Mutations in a minibinder against a Desulfovibrio DUF3168 protein

The target is a DUF3168 domain-containing protein from Desulfovibrio, or possibly one domain of it. Its binding site combines a helical surface, bearing hydrophobic side chains and arginines, with neighbouring loops.

Target sequence: MILELLTELEVFLQQALATVPLPSPERGAGELAPARVFLGAIPRTTEEHKAFPCAVLRWQKGEDTEEDSSETVDILLGVYSPAGLDIAETWIAVLVGRLRRLLLEHRCLGKWEMELPLTSAKPDPEKQQERFHIATISTQWRRTLPSDPVMEA

Starting binder, 80 residues: SEKLKEFIEEYEDDLGEEITERLEELLKEMEKSGDKGKIKKIKNKMIVLIFEFYDDEERNGNSDKSSEIYKKGMSILLNL

A model of the two together, with the target as the first chain:
Amino acid sequence: MILELLTELEVFLQQALATVPLPSPERGAGELAPARVFLGAIPRTTEEHKAFPCAVLRWQKGEDTEEDSSETVDILLGVYSPAGLDIAETWIAVLVGRLRRLLLEHRCLGKWEMELPLTSAKPDPEKQQERFHIATISTQWRRTLPSDPVMEA
Amino acid sequence: SEKLKEFIEEYEDDLGEEITERLEELLKEMEKSGDKGKIKKIKNKMIVLIFEFYDDEERNGNSDKSSEIYKKGMSILLNL
């Protein structure tokens, strides 16, 4: 169940972020790249800063009742500002605003419906680097569990 | 900068009167300023304007032209 939700979210984010290429430390000045989407964490074979711009999907918790299933998934967004521009704060704010709007417009992913409130936050200032900013969007999802789930197939 | 002026002129019909006027005002303000901090804030405002234009146009189904404008505008602003 959680893997199904994470897969739906990954596809959604890949599509949403593909249309908003952003500055990348691996590219030259003025060159843009779409954010990469990772499940759980940035792979150990990738230097962390080279993974920017990125989105990381992190499952936080889940609960099943007799009638429904609920899951909490955080979307960690990372953006990069080229040297001399100092615009990471602007980029992260703009990207968060866009993703929140898209999530509110597309509240259903497969059999999952997103619950409100939809929240976002930045980490403590001591965790923000000058050219590398992160933010988190916290999402909660619910699906109904029918008494005979074979009808869903 | 000369590239930013050319960008605004090239796309003014697509950007519309309101956004074009706001960008032109910001460009004039940037050209008057000698303060790097002020110039940086003005660049940020231009970035927001172009992104908001792109986001609005994409929602209205006008994605091809607005994507071109976004990519070109951002490339110029990132190189100032």
């Amino acid at each position: 169940m959680i893997l199904e939700l994470l897969t739906e979210l990954e596809v959604f984010l890949q599509q949403a972020l593909a249309t908003v290429p952003l500055p990348s430390p691996e590219r030259g000045a003025g060159e843009l790249a779409p954010a990469r989407v990772f499940l759980g964490a940035i792979p150990r074979t990738t230097e962390e800063h080279k993974a920017f711009p990125c989105a990381v999907l992190r499952w936080q918790k889940g609960e099943d009742t007799e009638e429904d299933s609920s899951e909490t998934v955080d979307i960690l967004l990372g953006v990069y500002s080229p040297a001399g521009l100092d615009i990471a704060e602007t980029w992260i704010a703009v990207l968060v605003g866009r993703l929140r709007r898209l999530l509110l417009e597309h509240r259903c992913l497969g059999k999952w419906e997103m619950e409100l409130p939809l929240t976002s936050a930045k980490p403590d200032p001591e965790k923000q680097q000058e050219r590398f900013h992160i933010a988190t969007i916290s999402t909660q999802w619910r699906r109904t569990l029918p008494s005979d789930p074979v009808m869903e197939a | 900068s000369e590239k930013l002026k050319e960008f605004i002129e090239e796309y003014e019909d697509d950007l519309g009167e309101e956004i074009t006027e706001r960008l032109e005002e910001l460009l004039k303000e940037m050209e008057k300023s000698g303060d790097k901090g002020k110039i940086k804030k003005i660049k940020n405002k231009m970035i927001v304007l172009i992104f908001e234009f792109y986001d609005d146009e994409e929602r209205n189904g006008n994605s091809d032209k607005s994507s071109e404008i976004y990519k070109k505008g951002m490339s110029i602003l990132l190189n100032l």

All structures and effects here are computed, not measured, and real binding may differ. Each design mutates the parent, the best binder so far, and its mutations carry forward only where stated.

1. Ile47, in binder helix 3, rests against target Ile87 and Trp91 and is changed to Ala. The mutation is predicted to be harmless, and the parent stays. Ala only grazes those residues, while binder Lys43 gains a hydrogen bond to the target Gly84 backbone, which may offset the lost packing.

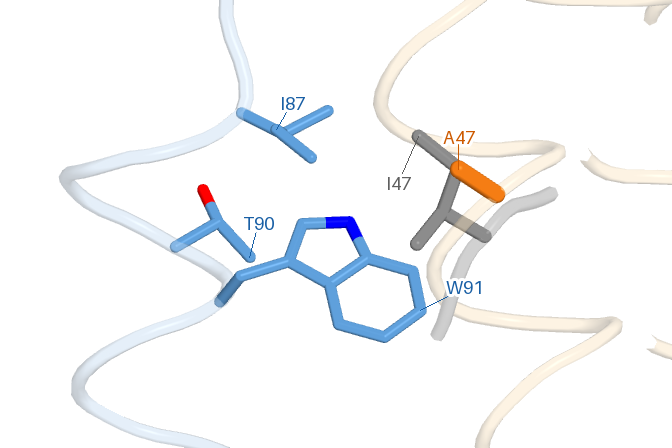
Binder Ile47 to Ala, with the old side chain gray, the new one orange, and target Ile87, Thr90 and Trp91 blue. These views use one predicted model apiece and draw its polar contacts as dashes; the text counts only contacts that most of the models share.

2. Binder Glu58 to Phe replaces a hydrogen bond to target Thr19 and a salt bridge to Arg98. This is predicted to diminish binding. No reliable complex emerges, suggesting that the ring cannot make up for those polar contacts in this parent.

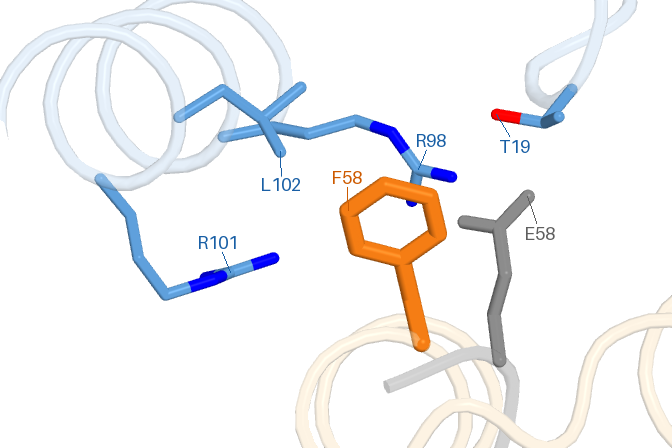
Binder Glu58 to Phe, near target Thr19, Arg98 and Arg101.

3. Binder Ile47 to Arg is paired with Leu78 to Ile in helix 4. Ile47 touches target Ile87 and Trp91, and Leu78 touches target Pro23, Gly30 and Leu85. The pair is predicted to be harmful, leaving the binder's placement uncertain. Either a charge against hydrophobic residues or altered branching at 78 could be responsible.

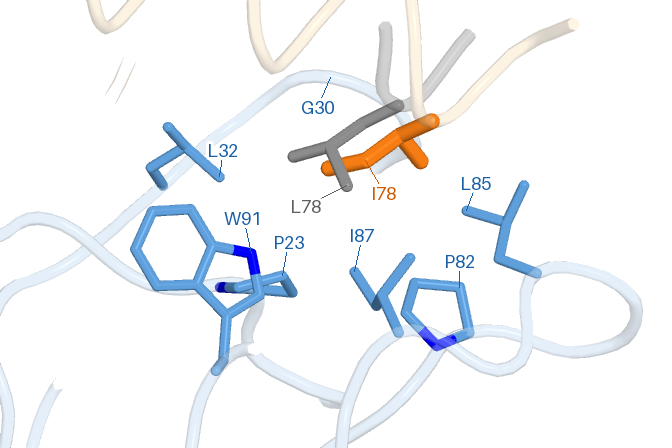
Binder Leu78 to Ile, near target Pro23, Gly30 and Leu85.

4. Binder Arg59 to Leu removes a positive charge lying against target Arg101. Predicted binding is essentially unchanged, and the parent stays. Leu still contacts Arg101, so the charge repulsion probably costs little.

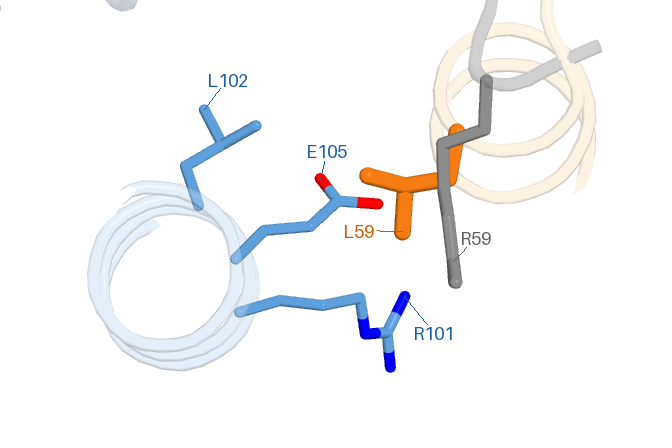
Binder Arg59 to Leu, beside target Arg101, Leu102 and Glu105.

5. The binder receives Phe51 to Gln, Tyr54 to Ile and Leu78 to Ser. Phe51 covers target Val20 and Val94, Tyr54 hydrogen-bonds to the target Thr19 backbone, and Leu78 meets target Pro23, Gly30 and Leu85. Together they are predicted to diminish binding, with no dependable binding mode. Making hydrophobic contacts polar is a plausible cause, though no mutation is isolated.

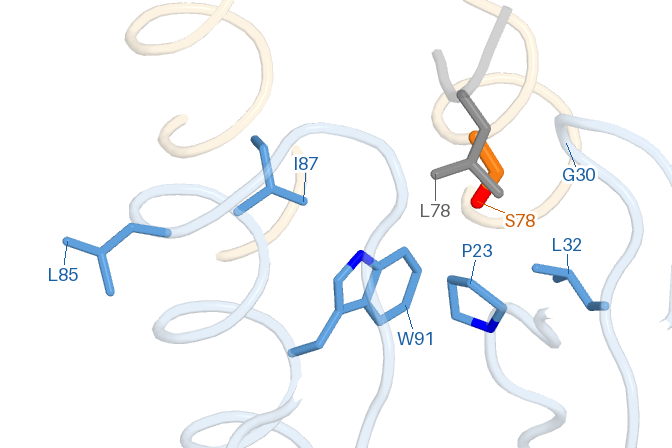
Binder Leu78 to Ser, near target Pro23, Gly30 and Leu85.

6. Binder Asp55 to Ile replaces an acid that pairs with target Arg98 and Arg101. The mutation is predicted to be harmful. The binder cannot be placed reliably, probably because the arginines lose a charge partner.

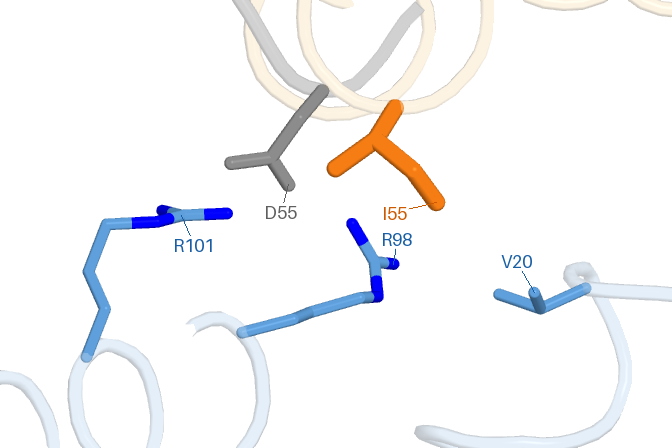
Binder Asp55 to Ile, beside target Arg98 and Arg101.

7. Binder Phe51 to Ile and Asn79 to Thr alter contacts with target Val20 and Val94, and with Ala29, respectively. They are predicted to boost binding and carry forward. Ile51 lies against target Thr90 and Trp91, Thr79 keeps its contact, and binder Ile47 reaches target Leu85. The smaller hydrophobic residue may fit the target helix better, although Thr79 could contribute.

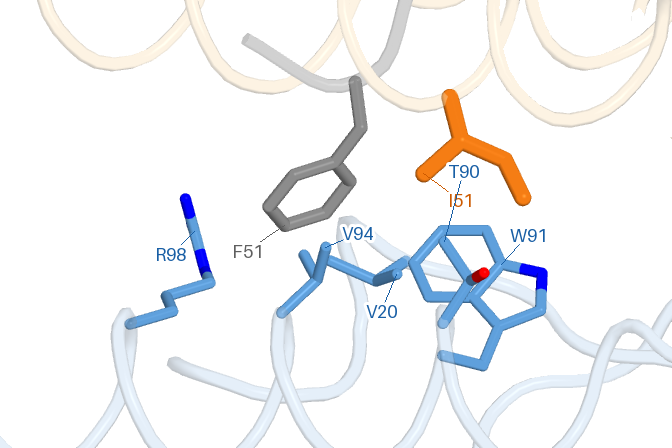
Binder Phe51 to Ile, among target Val20, Thr90, Trp91 and Val94.

8. Binder Glu58 to Phe recurs, now in a parent where Glu58 only forms the salt bridge to target Arg98. It is predicted to be helpful and is kept. The ring lies on target Thr19 and Arg98. Binder Tyr54 and Tyr70 gain hydrogen bonds to target Arg98 and Trp91, respectively, while binder Asn44 loses one to target Asp86. The contrast with design 2 may arise because this glutamate has less to lose.

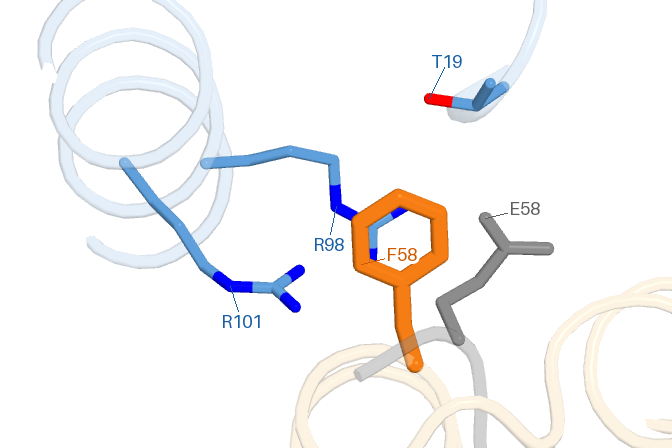
Binder Glu58 to Phe, near target Thr19, Arg98 and Arg101.

9. Binder Ile51 to Met accompanies Leu78 to Val. Ile51 touches target Thr90, Trp91 and Val94, and Leu78 touches target Pro23 and Trp91. The combination is predicted to be harmful. Met51 loses target Thr90, Val78 shifts to target Gly30 and Leu85, and binder Tyr70 loses its bond to target Trp91. Shape appears to matter alongside hydrophobicity.

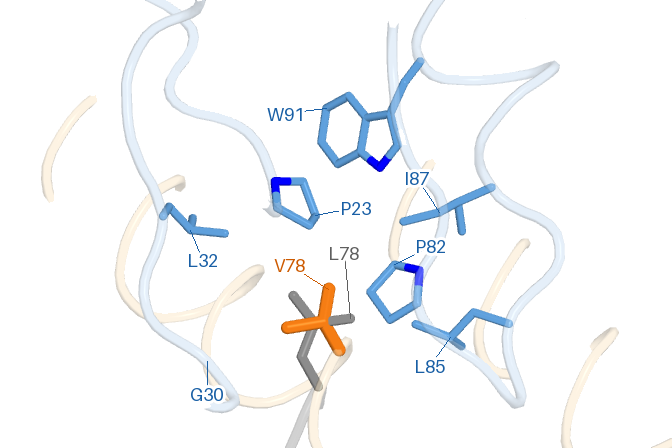
Binder Leu78 to Val, among target Pro23, Gly30, Leu85 and Trp91.

10. Binder Asn44 to Trp and Thr79 to Trp enlarge residues touching target Ile87 and Ala29, respectively. They are predicted to diminish binding sharply. No credible complex results, perhaps because one or both rings lack room against the target loops.

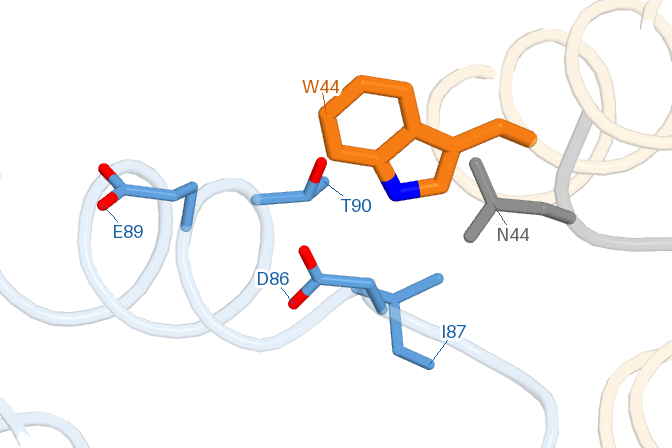
Binder Asn44 to Trp, beside target Asp86 and Ile87.

11. Binder Asp55 to Glu lengthens an acid that touches target Val94 and pairs with Arg98. It is predicted to be harmless, and the parent stays. Both contacts persist, consistent with the conserved charge, though binder Val48 loses touch with target Thr90.

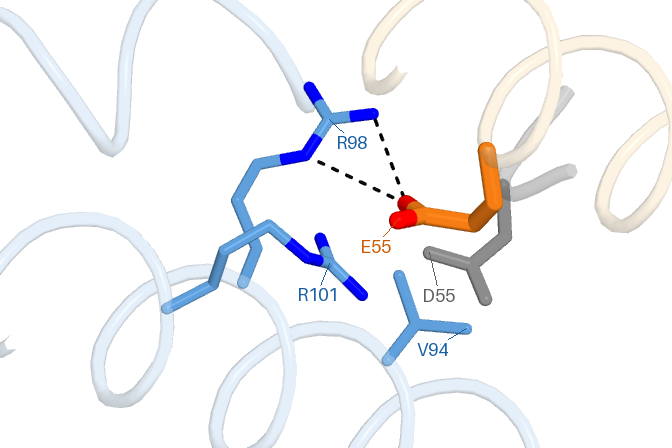
Binder Asp55 to Glu, near target Val94, Arg98 and Arg101.

12. Binder Ile51 to Ser changes the residue against target Thr90, Trp91 and Val94, and Thr79 to Leu changes the one against target Ala29. The pair is predicted to be very harmful, with no well-defined complex. Serine probably covers the hydrophobic patch poorly, but Leu79 may share the blame.

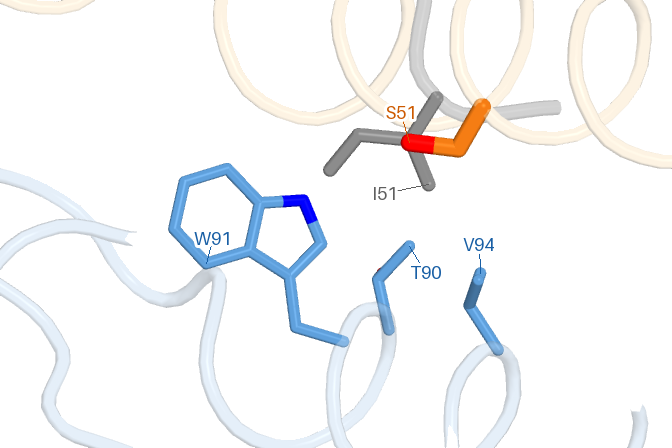
Binder Ile51 to Ser, beside target Thr90, Trp91 and Val94.

13. Binder Ile47 to Ala returns with Lys71 to Gln. Ile47 now touches target Leu85 and Ile87, and Lys71 touches target Pro21. The mutations are predicted to boost binding and carry forward. Those contacts remain, Gln71 adds target Leu32, and binder Lys43 and Asn44 hydrogen-bond to the backbone of target Gly84 and Asp86. Since Ala47 alone is neutral in design 1, the gain may depend on Gln71 or the changed parent.

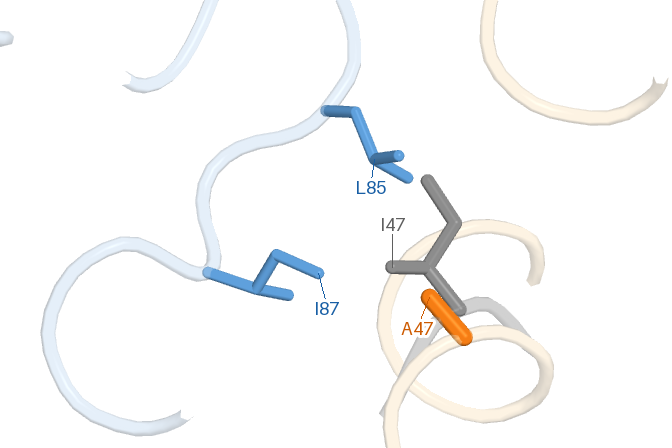
Binder Ile47 to Ala, beside target Leu85 and Ile87.

14. The binder takes Ile51 to Lys and Tyr70 to Met. Ile51 contacts target Thr90, Trp91 and Val94, while Tyr70 hydrogen-bonds to target Trp91 and the Pro21 backbone. This is predicted to diminish binding greatly, and the bound arrangement is uncertain. Lysine would put a charge on a hydrophobic patch and methionine lacks tyrosine's hydroxyl, so either could be the cause.

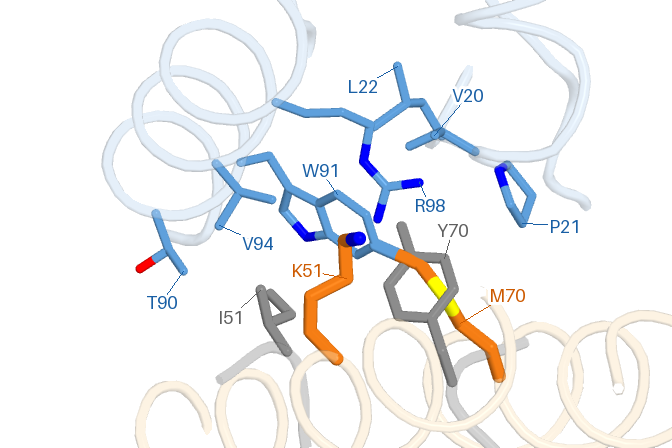
Binder Ile51 to Lys and Tyr70 to Met, near target Pro21, Trp91 and Val94.

15. Binder Glu21 to Ser, Asn44 to Ser and Tyr54 to Asn come together. Glu21, in helix 2, has no lasting target contact. Asn44 meets target Asp86 and Ile87, and Tyr54 hydrogen-bonds to target Thr19 and Arg98. The set is predicted to be helpful and is kept. Ser44 and Asn54 retain hydrogen bonds to the target backbone at Asp86 and Thr19, and binder Phe58 trades target Thr19 for Leu102. Shorter side chains may let the helix settle differently, though their effects cannot be separated.

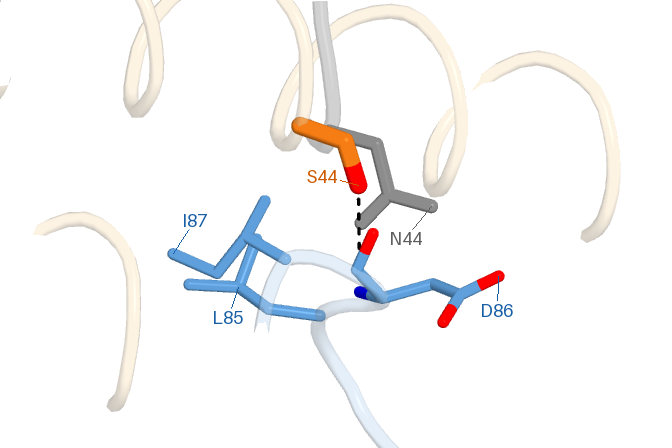
Binder Asn44 to Ser, near target Leu85, Asp86 and Ile87.

16. Binder Lys40 to Met, Arg59 to Gln and Tyr70 to Ala are combined. Lys40 touches target Gly84 and Leu85, Arg59 target Arg101, and Tyr70 target Val20, Pro21 and Trp91. They are predicted to be harmful. On the target, Met40 keeps Gly84, Gln59 keeps Arg101, and Ala70 reaches only Pro21. Losing the tyrosine's hydrogen bonds is a likely contributor.

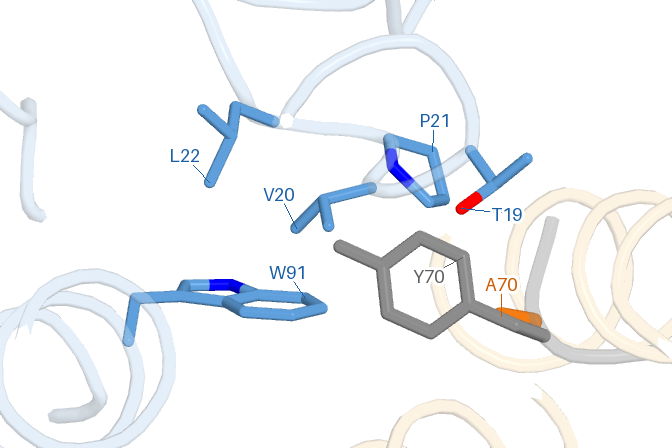
Binder Tyr70 to Ala, near target Val20, Pro21 and Trp91.

17. Binder Ser44 to Ala accompanies Tyr70 to Trp. Ser44 hydrogen-bonds to target Asp86, and Tyr70 to target Pro21 and Trp91. The pair is predicted to diminish binding severely. Ala44 loses its hydrogen bond, and Trp70 keeps the Pro21 bond but loses that to Trp91. Either loss may matter, as may reduced packing along the target loop around Leu85.

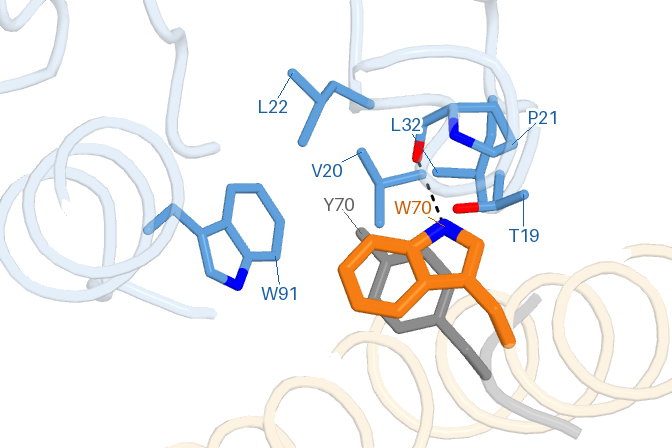
Binder Tyr70 to Trp, near target Val20, Pro21 and Trp91.

18. Binder Asp55 to Glu recurs, with Asp55 now touching target Val94 and pairing with Arg98 and Arg101. It is predicted to boost binding and is kept. Glu55 retains Val94 and Arg98 but loses Arg101, while binder Lys43 regains its bond to target Gly84 and binder Ala47 meets target Leu85. These contacts do not clearly explain the difference from design 11.

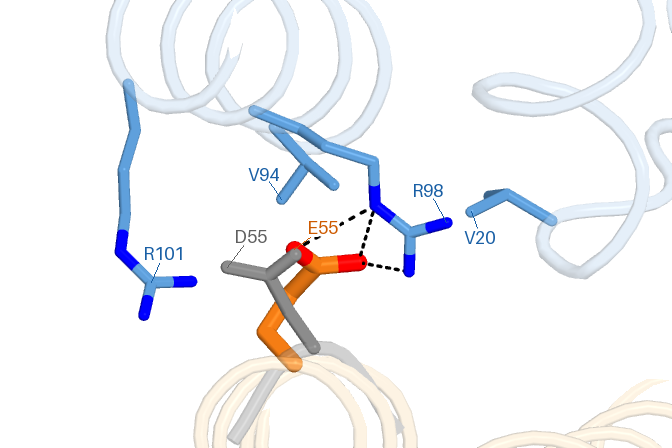
Binder Asp55 to Glu, near target Val94, Arg98 and Arg101.

Design 18 is the best overall, with a confidently modelled interface and far better predicted binding than the starting binder.

Final sequence: SEKLKEFIEEYEDDLGEEITSRLEELLKEMEKSGDKGKIKKIKSKMAVLIIEFNEDEFRNGNSDKSSEIYQKGMSILLTL

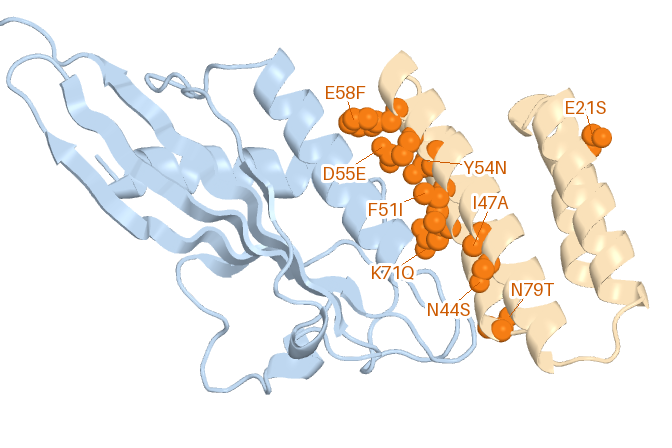
The final complex, with the target pale blue, the binder pale orange and side chains that differ from the start as orange spheres.

The predictions favor a hydrophobic centre on binder helices 3 and 4: Ile51 against target Thr90, Trp91 and Val94, Met74 against target Leu32 and Trp91, and Leu78 among the target loops. Binder Tyr70 supplies both ring packing and hydrogen bonds to target Pro21 and Trp91. Target Arg98 suits an acid at binder position 55 and, depending on the surrounding sequence, Phe at 58. Small polar residues at binder positions 44 and 54 can reach the target backbone, Ala suffices at 47, and 59 tolerates Leu.

The predictions disfavor replacing the acid at 55 with a hydrophobic residue. On evidence from combined mutations only, they also argue against polar or charged residues at 51, Arg at 47, bulky rings at 44 and 79, and replacing Tyr70 or Leu78.